# Fitting a minibinder to an N-acyl homoserine lactonase

The target is a bacterial N-acyl homoserine lactonase, an enzyme that breaks down quorum-sensing signals. Its site is a surface of helices and loops, faced by a 78-residue helical minibinder.

Target sequence: MTQVTKMWPLLTGSYSYDKSISTFNLGRGQRIDAPILAYLIETRNGRILYDVGCDHGKISDPVASAHFYKPEVFEYGAPVMEESQRLPKHLARLGLTPKDVDIIFLGHLHFDHAGGLKELRRCGCGAEIHVQQEELEVAKSGADGAVFADDLLDDAGSPLQFKLQKGEYSLLPGVHAIASPGHTVAHMSMLIELPKGQPVLLAGDAADLQENLDHEIAPGTLWQGREQEAISSIRKLKTLAKKTGAQIWPNHDMAFYRSLPVFPEAYQ

Starting binder: MRILTQDEVIDLRYRMMRNGGKIDEEEAKKFLAFFKNFGAKDPLKVYESVIPYLEASDNPFKQAYAKALRRIIELLRQ

Structure prediction before any mutation:
Amino acid sequence: MTQVTKMWPLLTGSYSYDKSISTFNLGRGQRIDAPILAYLIETRNGRILYDVGCDHGKISDPVASAHFYKPEVFEYGAPVMEESQRLPKHLARLGLTPKDVDIIFLGHLHFDHAGGLKELRRCGCGAEIHVQQEELEVAKSGADGAVFADDLLDDAGSPLQFKLQKGEYSLLPGVHAIASPGHTVAHMSMLIELPKGQPVLLAGDAADLQENLDHEIAPGTLWQGREQEAISSIRKLKTLAKKTGAQIWPNHDMAFYRSLPVFPEAYQ
Amino acid sequence: MRILTQDEVIDLRYRMMRNGGKIDEEEAKKFLAFFKNFGAKDPLKVYESVIPYLEASDNPFKQAYAKALRRIIELLRQ
Repeated sequence: MTQVTKMWPLLTGSYSYDKSISTFNLGRGQRIDAPILAYLIETRNGRILYDVGCDHGKISDPVASAHFYKPEVFEYGAPVMEESQRLPKHLARLGLTPKDVDIIFLGHLHFDHAGGLKELRRCGCGAEIHVQQEELEVAKSGADGAVFADDLLDDAGSPLQFKLQKGEYSLLPGVHAIASPGHTVAHMSMLIELPKGQPVLLAGDAADLQENLDHEIAPGTLWQGREQEAISSIRKLKTLAKKTGAQIWPNHDMAFYRSLPVFPEAYQ
Repeated sequence: MRILTQDEVIDLRYRMMRNGGKIDEEEAKKFLAFFKNFGAKDPLKVYESVIPYLEASDNPFKQAYAKALRRIIELLRQ
């Protein structure tokens, strides 16, 4: 029996970039505007954030933005993130603070998924931070330019403590970590069993767009060029969705996001 | 040896990308020391695993980064 009571998609910003970043070898020269999403899952046994968006400070401060979002890696500059899109602001609209979050689950450690950690800690969030061991090992090596090492440190410059995971597990009854590698070495999606509606399968960056799911197109950004592994992950998610009756949510699809109920309306 | 700050390691990485992948032994030691102090177990092994894919890219900054990572391995592996 699921312990989940509600969930919300949280729009933490947006990013305009070439579509081929989302669709392997397709859409070059076509600009898209993608949402940057985090998800709050409320359960009887605690609250979970799936991903935490960008660091607002690295975007809103022009000096920091120019330093972190250099064109050699970030051809399209920094994401857009309004003050009102910070996670503490979203939580406040629900009558919550960062102290009310018990688990932060990171599907992977790219800048638009792990950036909010420092601010949440600054605001008193004591949540356990779950991540796959291999994700943290790659991130700490400096090999992946889409990871900001600074996002993994507290304000004093000390490494944040992570609860390291190896493979699939249940976070809480009705909330399951699902392995979907390819975009990154050990990327994780999340299956959420709702009390009333269809289960929701959060693809994460295993599938940025509905098109990736419909046509089994790999992400344009791949760990070690692992296109076939990424396609296998998409097929795995679709098989799981068929088995469980889940709806798969693509993670960076603005049209899909706009089709969802307007915040603060919850999914149940 | 002093551990680089986060800002300094970012600047070093972009400099390697802009200069065609050039890095000297002192810089290589500082780059590696930052990530080891950060908690990386075996960053040279990770670099070996990603270099072929960076070299195959048509992005000249990724190609330069591969060259720099290869040079770091050459300078620091015994």

No binding was measured; all structures and outcomes here are computed predictions. Each round makes one substitution in the parent, the best binder so far.

## Around target Glu72

Round 1. Does histidine in place of Phe61, on helix 4, make a better binder than the parent?

Result: No, they are predicted to be on par. Both rings rest against target Glu72, so a smaller, more polar ring seems adequate. Phe61 stays.

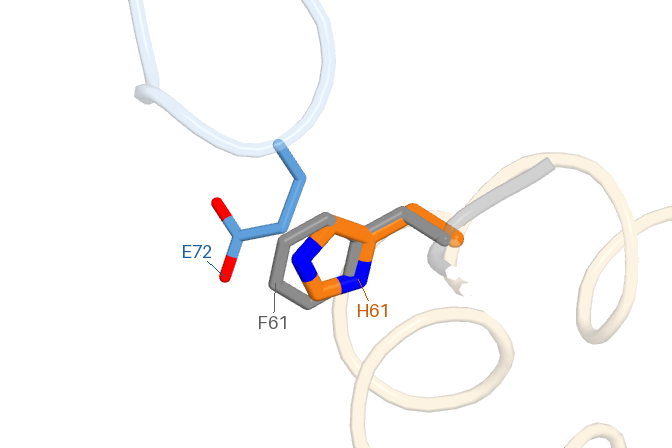
Histidine in place of Phe61 beside target Glu72, with the old side chain gray, the new one orange and the target's residues blue. Here and below, any dashes link polar atoms that lie close in one sampled model; the text follows the consensus of the predictions, so the two can differ.

Round 2. Would glutamate in place of Arg18, on helix 1, improve, impair or maintain binding?

Result: It likely impairs binding severely. Arg18 forms a salt bridge with target Glu72, though it also lies near the positive target Lys70. With glutamate, no reliable bound arrangement emerges, plausibly because attraction to Glu72 becomes repulsion. Arg18 stays.

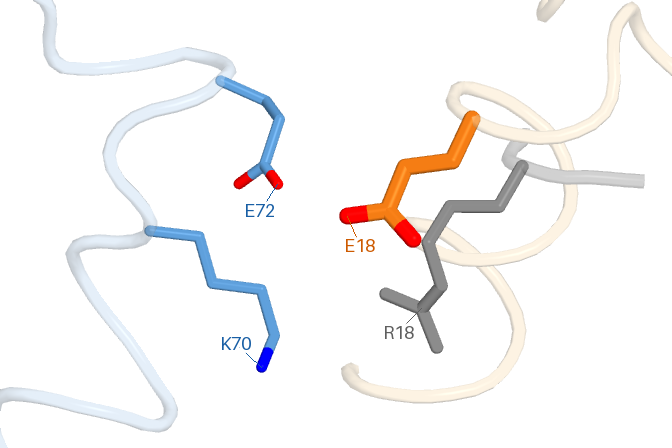
Glutamate in place of Arg18, with target Lys70 and Glu72.

## Helices 3 and 1

Round 3. Does histidine in place of Val50, on helix 3, disrupt association with the target?

Result: No, association is predicted to improve. Valine touches target Trp223, while histidine reaches both Trp223 and target Ala143, perhaps filling the space between them better. Binder Arg18 also loses its close approach to target Lys70. His50 joins the parent.

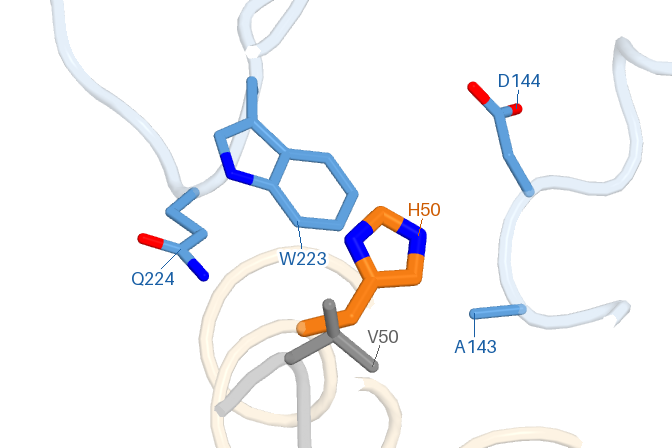
Histidine in place of Val50, with target Ala143, Asp144, Trp223 and Gln224.

Round 4. How does aspartate in place of Tyr14, on helix 1, look for binding?

Result: Very poor; predicted binding deteriorates sharply. Tyrosine lies across target Lys70, Glu72 and Val73, whereas aspartate reaches only Lys70. Both it and binder Asp11 form salt bridges to that lysine, but these apparently cannot replace the ring's broad coverage. Binder Arg13 also loses its hydrogen bond to the target Gly142 backbone. Tyr14 stays.

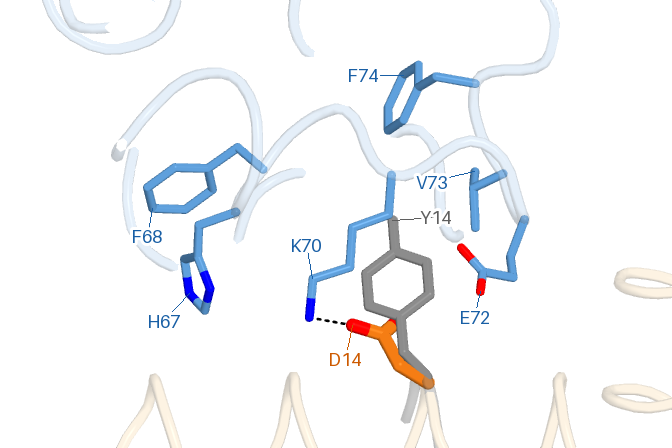
Aspartate in place of Tyr14, with target residues including Lys70, Glu72 and Val73.

Round 5. Does tryptophan in place of Asp11, on helix 1, improve binding?

Result: No, it makes predicted binding much worse. In this parent, Asp11 only grazes target His67, and tryptophan finds no lasting partner. The binder shifts, separating its Tyr14 from target Val73 and its Phe35 from target Lys140. The bulky ring may not fit the original arrangement. Asp11 stays.

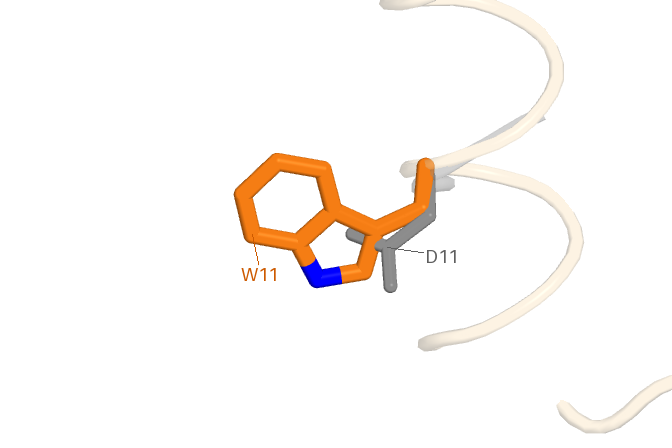
Tryptophan in place of Asp11, with the old binder laid onto the new pose and no target residue close enough to draw.

## The patch at target Leu152 and Leu153

Round 6. Is leucine in place of Phe38, on helix 2, favourable or unfavourable for binding?

Result: Favourable, in the prediction. Leucine gives up phenylalanine's contact with target Ala149 but still meets target Lys140, Leu152 and Leu153, and its backbone now hydrogen-bonds to Lys140. The smaller hydrophobic side chain may let the helix settle more snugly. Leu38 is carried forward.

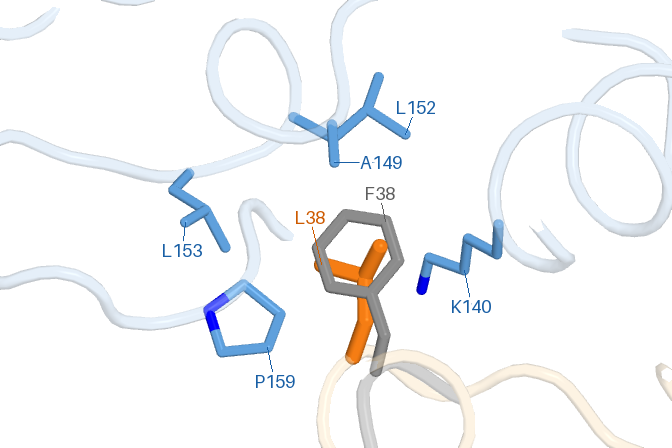
Leucine in place of Phe38, with target Lys140, Ala149, Leu152, Leu153 and Pro159.

Round 7. Does valine in place of Leu38 make a better binder than the parent?

Result: No, it is predicted to be far poorer. Valine keeps the backbone hydrogen bond but falls short of target Leu152. Helix 1 also loses contacts, from Asp7 and Ile10 to target His67 and from Met17 to target Val73, despite gains elsewhere. Valine seems too short for this patch, and Leu38 stays.

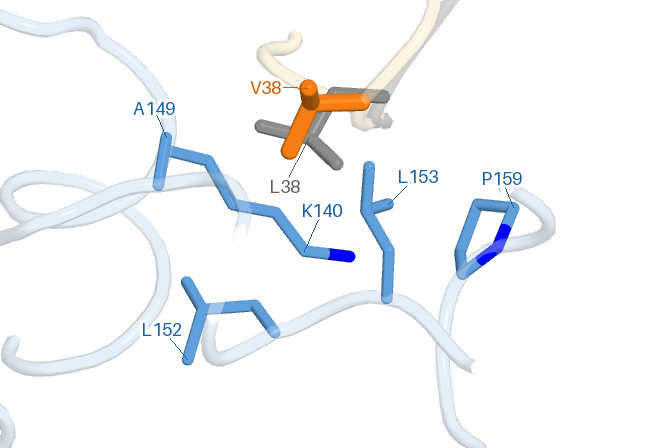
Valine in place of Leu38, with target residues including Lys140, Leu152 and Leu153.

## Aromatic side chains on helices 1, 3 and 4

Round 8. Would leucine in place of Tyr14 improve, impair or maintain binding?

Result: It likely impairs binding. Leucine keeps tyrosine's contacts with target Lys70 and Glu72 but, like aspartate, misses target Val73. Its milder penalty suggests that hydrophobic bulk recovers part of the ring's contribution. Tyr14 stays.

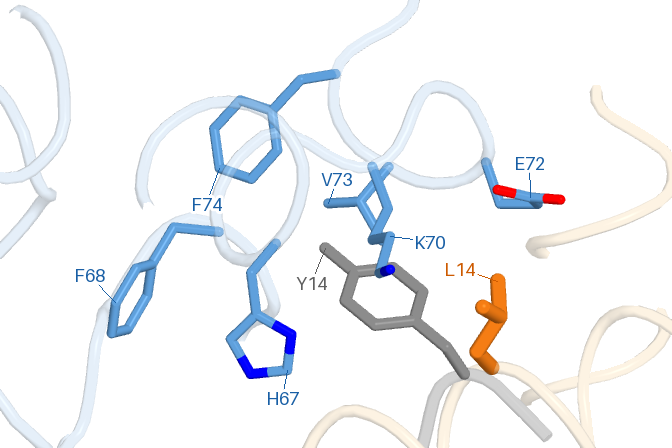
Leucine in place of Tyr14, with target residues including Lys70, Glu72 and Val73.

Round 9. Does arginine in place of Tyr47, on helix 3, disrupt association?

Result: Yes, predicted association is badly disrupted. Tyrosine sits against target Ser141 and Ala143 and hydrogen-bonds to the Ser141 backbone. Arginine yields no dependable placement of the binder; a flexible, charged chain may be a poor match for these small, uncharged residues. Tyr47 stays.

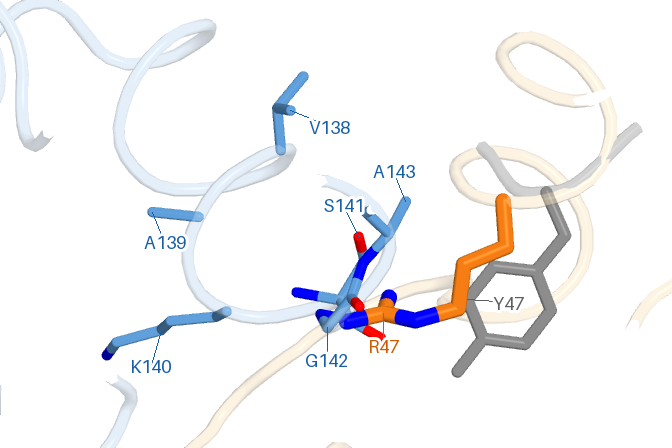
Arginine in place of Tyr47, laid onto the earlier design's pose, with target Val138 through Ala143.

Round 10. How does alanine in place of Phe61 look for binding?

Result: Poor; modelled binding deteriorates. Alanine still touches target Glu72, and binder Gln6, His50 and Tyr53 gain contacts, so the contacts do not explain the decline. Since histidine is tolerated here, a ring's bulk may matter. Phe61 stays.

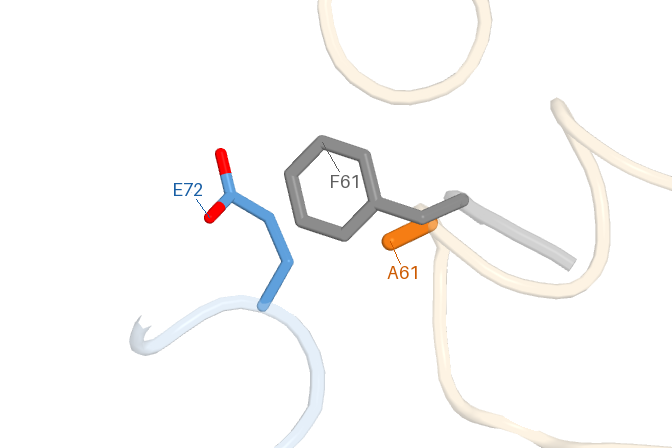
Alanine in place of Phe61, beside target Glu72.

## Facing target His67, Ser141 and Gln224

Round 11. Does leucine in place of Ile10, on helix 1, improve binding?

Result: Yes, predicted binding improves greatly. Both isomers nestle against target His67 and Phe68, but binder Gln6 now reaches target Leu153, and binder Leu38 reaches target Pro159. Leucine branches farther from the backbone and suits helices well, which may seat the whole binder better. Leu10 joins the parent.

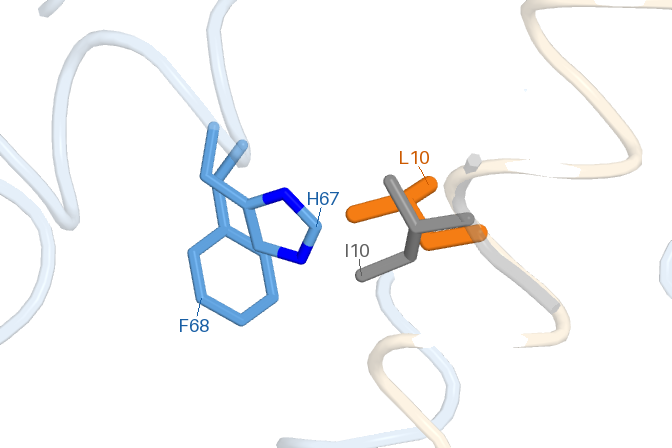
Leucine in place of Ile10, with target His67 and Phe68.

Round 12. Is asparagine in place of Phe35, on helix 2, favourable or unfavourable for binding?

Result: Neither; the prediction looks neutral. Phenylalanine covers target Lys140, Ser141 and Gly142. Asparagine meets only Ser141 but hydrogen-bonds to its backbone, which may offset the lost coverage. Phe35 stays.

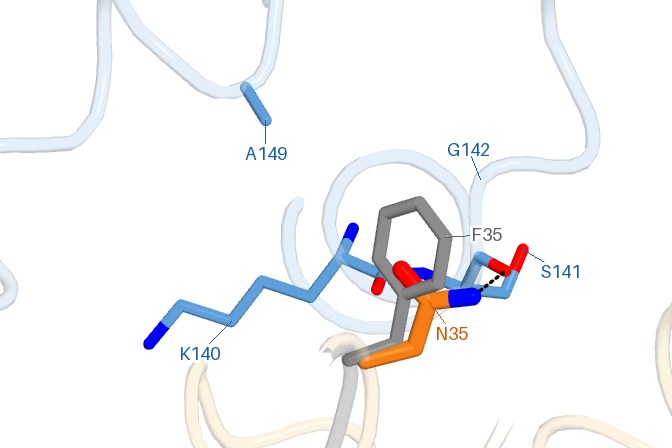
Asparagine in place of Phe35, with target Lys140, Ser141, Gly142 and Ala149.

Round 13. Does alanine in place of Tyr53, on helix 3, make a better binder than the parent?

Result: No, they are computed to be about equal. Either residue touches target Gln224. With alanine, binder Arg13 gains a hydrogen bond to the target Val147 backbone, and binder Lys41 meets target Glu137. This ring appears dispensable, but with no overall gain, Tyr53 stays.

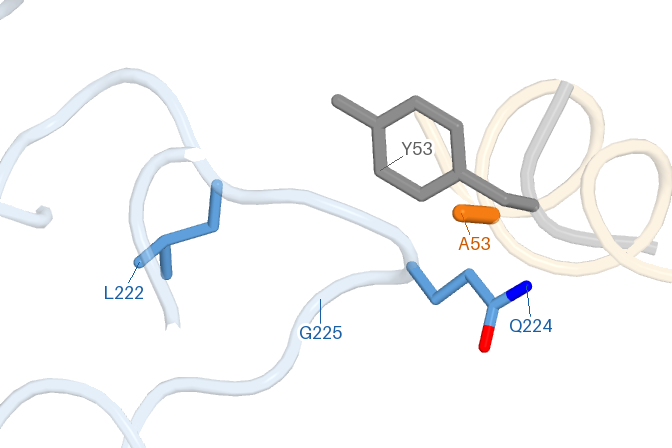
Alanine in place of Tyr53, with target Leu222, Gln224 and Gly225.

Round 14. Would methionine in place of Tyr47 improve, impair or maintain binding?

Result: It likely impairs binding. Methionine only brushes target Ser141 and Ala143 and lacks tyrosine's hydrogen bond. Binder Arg13 loses its bond to target Gly142, and binder Tyr65 parts from Ala143. Hydrophobicity alone seems insufficient, though it costs less than arginine's charge. Tyr47 stays.

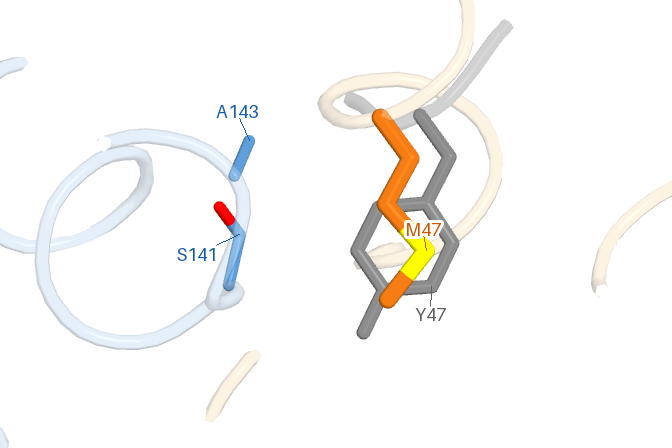
Methionine in place of Tyr47, with target Ser141 and Ala143.

Round 15. Does tyrosine in place of Leu10 disrupt association?

Result: Yes, severely, according to the prediction. Tyrosine keeps target His67 and Phe68, adds target Phe148 and Ala149, and hydrogen-bonds to the Ala149 backbone. Yet the Gln6 and Leu38 contacts that arrived with Leu10 vanish, and binder Tyr14 leaves target Val73. The larger ring may wedge the surfaces apart. Leu10 stays.

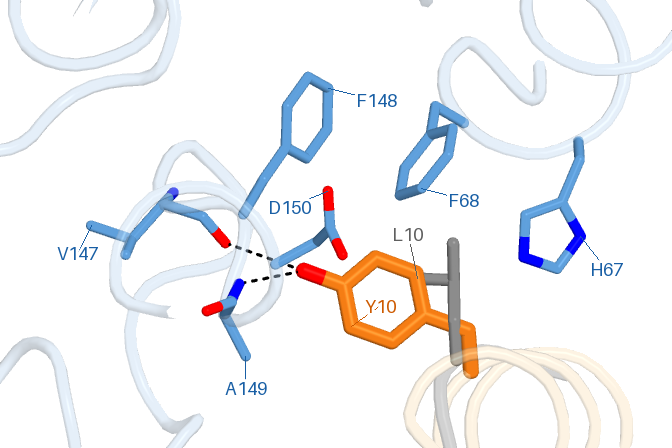
Tyrosine in place of Leu10, with target residues including His67, Phe68, Phe148 and Ala149.

Round 16. How does aspartate in place of Tyr47 look for binding?

Result: Very poor; predicted binding falls steeply. Tyrosine's fit against target Ser141 and Ala143 gives way to a complex that cannot be modelled with certainty. As with arginine, a charge seems ill suited to replacing this ring. Tyr47 stays.

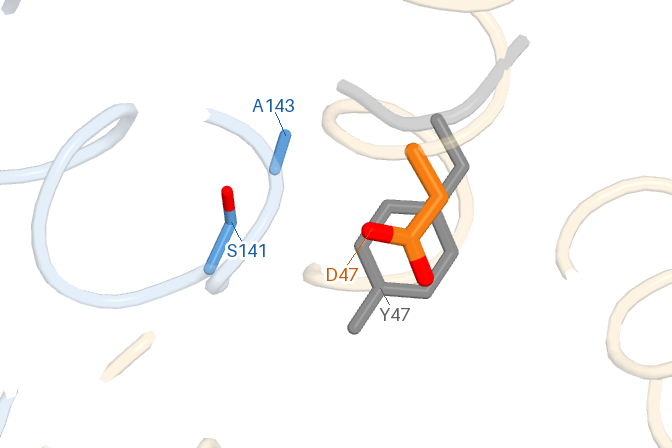
Aspartate in place of Tyr47, laid onto the earlier design's pose, with target Ser141 and Ala143.

## The whole interface

The best design carries Leu10, Leu38 and His50. It has a confidently modelled interface and is predicted to bind far better than the starting binder.

Final binder: MRILTQDEVLDLRYRMMRNGGKIDEEEAKKFLAFFKNLGAKDPLKVYESHIPYLEASDNPFKQAYAKALRRIIELLRQ

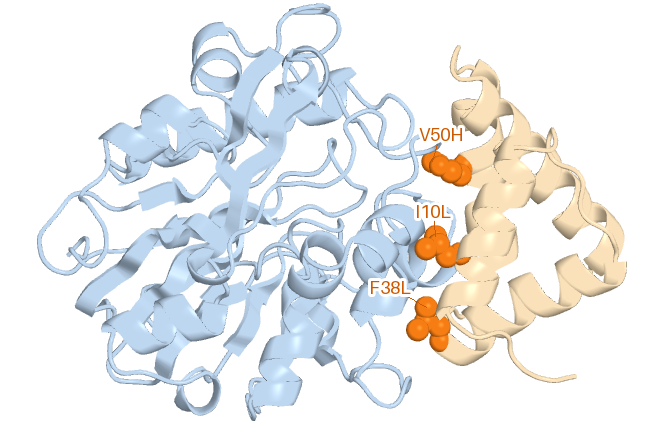
The final complex, with the target pale blue, the binder pale orange and the side chains that differ from the start as orange spheres.

What does this target want? The predictions favor medium-sized hydrophobic side chains at two binder positions: Leu10 against target His67 and Phe68, and Leu38 against target Leu152 and Leu153. They favor histidine over valine at position 50, between target Ala143 and Trp223. Binder Tyr14 is preferred across target Lys70, Glu72 and Val73, binder Tyr47 against target Ser141 and Ala143, and the positive binder Arg18 opposite target Glu72. Position 61 does best with a ring, while 35 accepts asparagine and 53 accepts alanine.

The predictions argue against either charge at binder position 47, an acid at 14 or 18, a large ring at 10 or 11, and a side chain as short as valine at 38. Extra local contacts seem worth having only when the rest of the interface stays seated.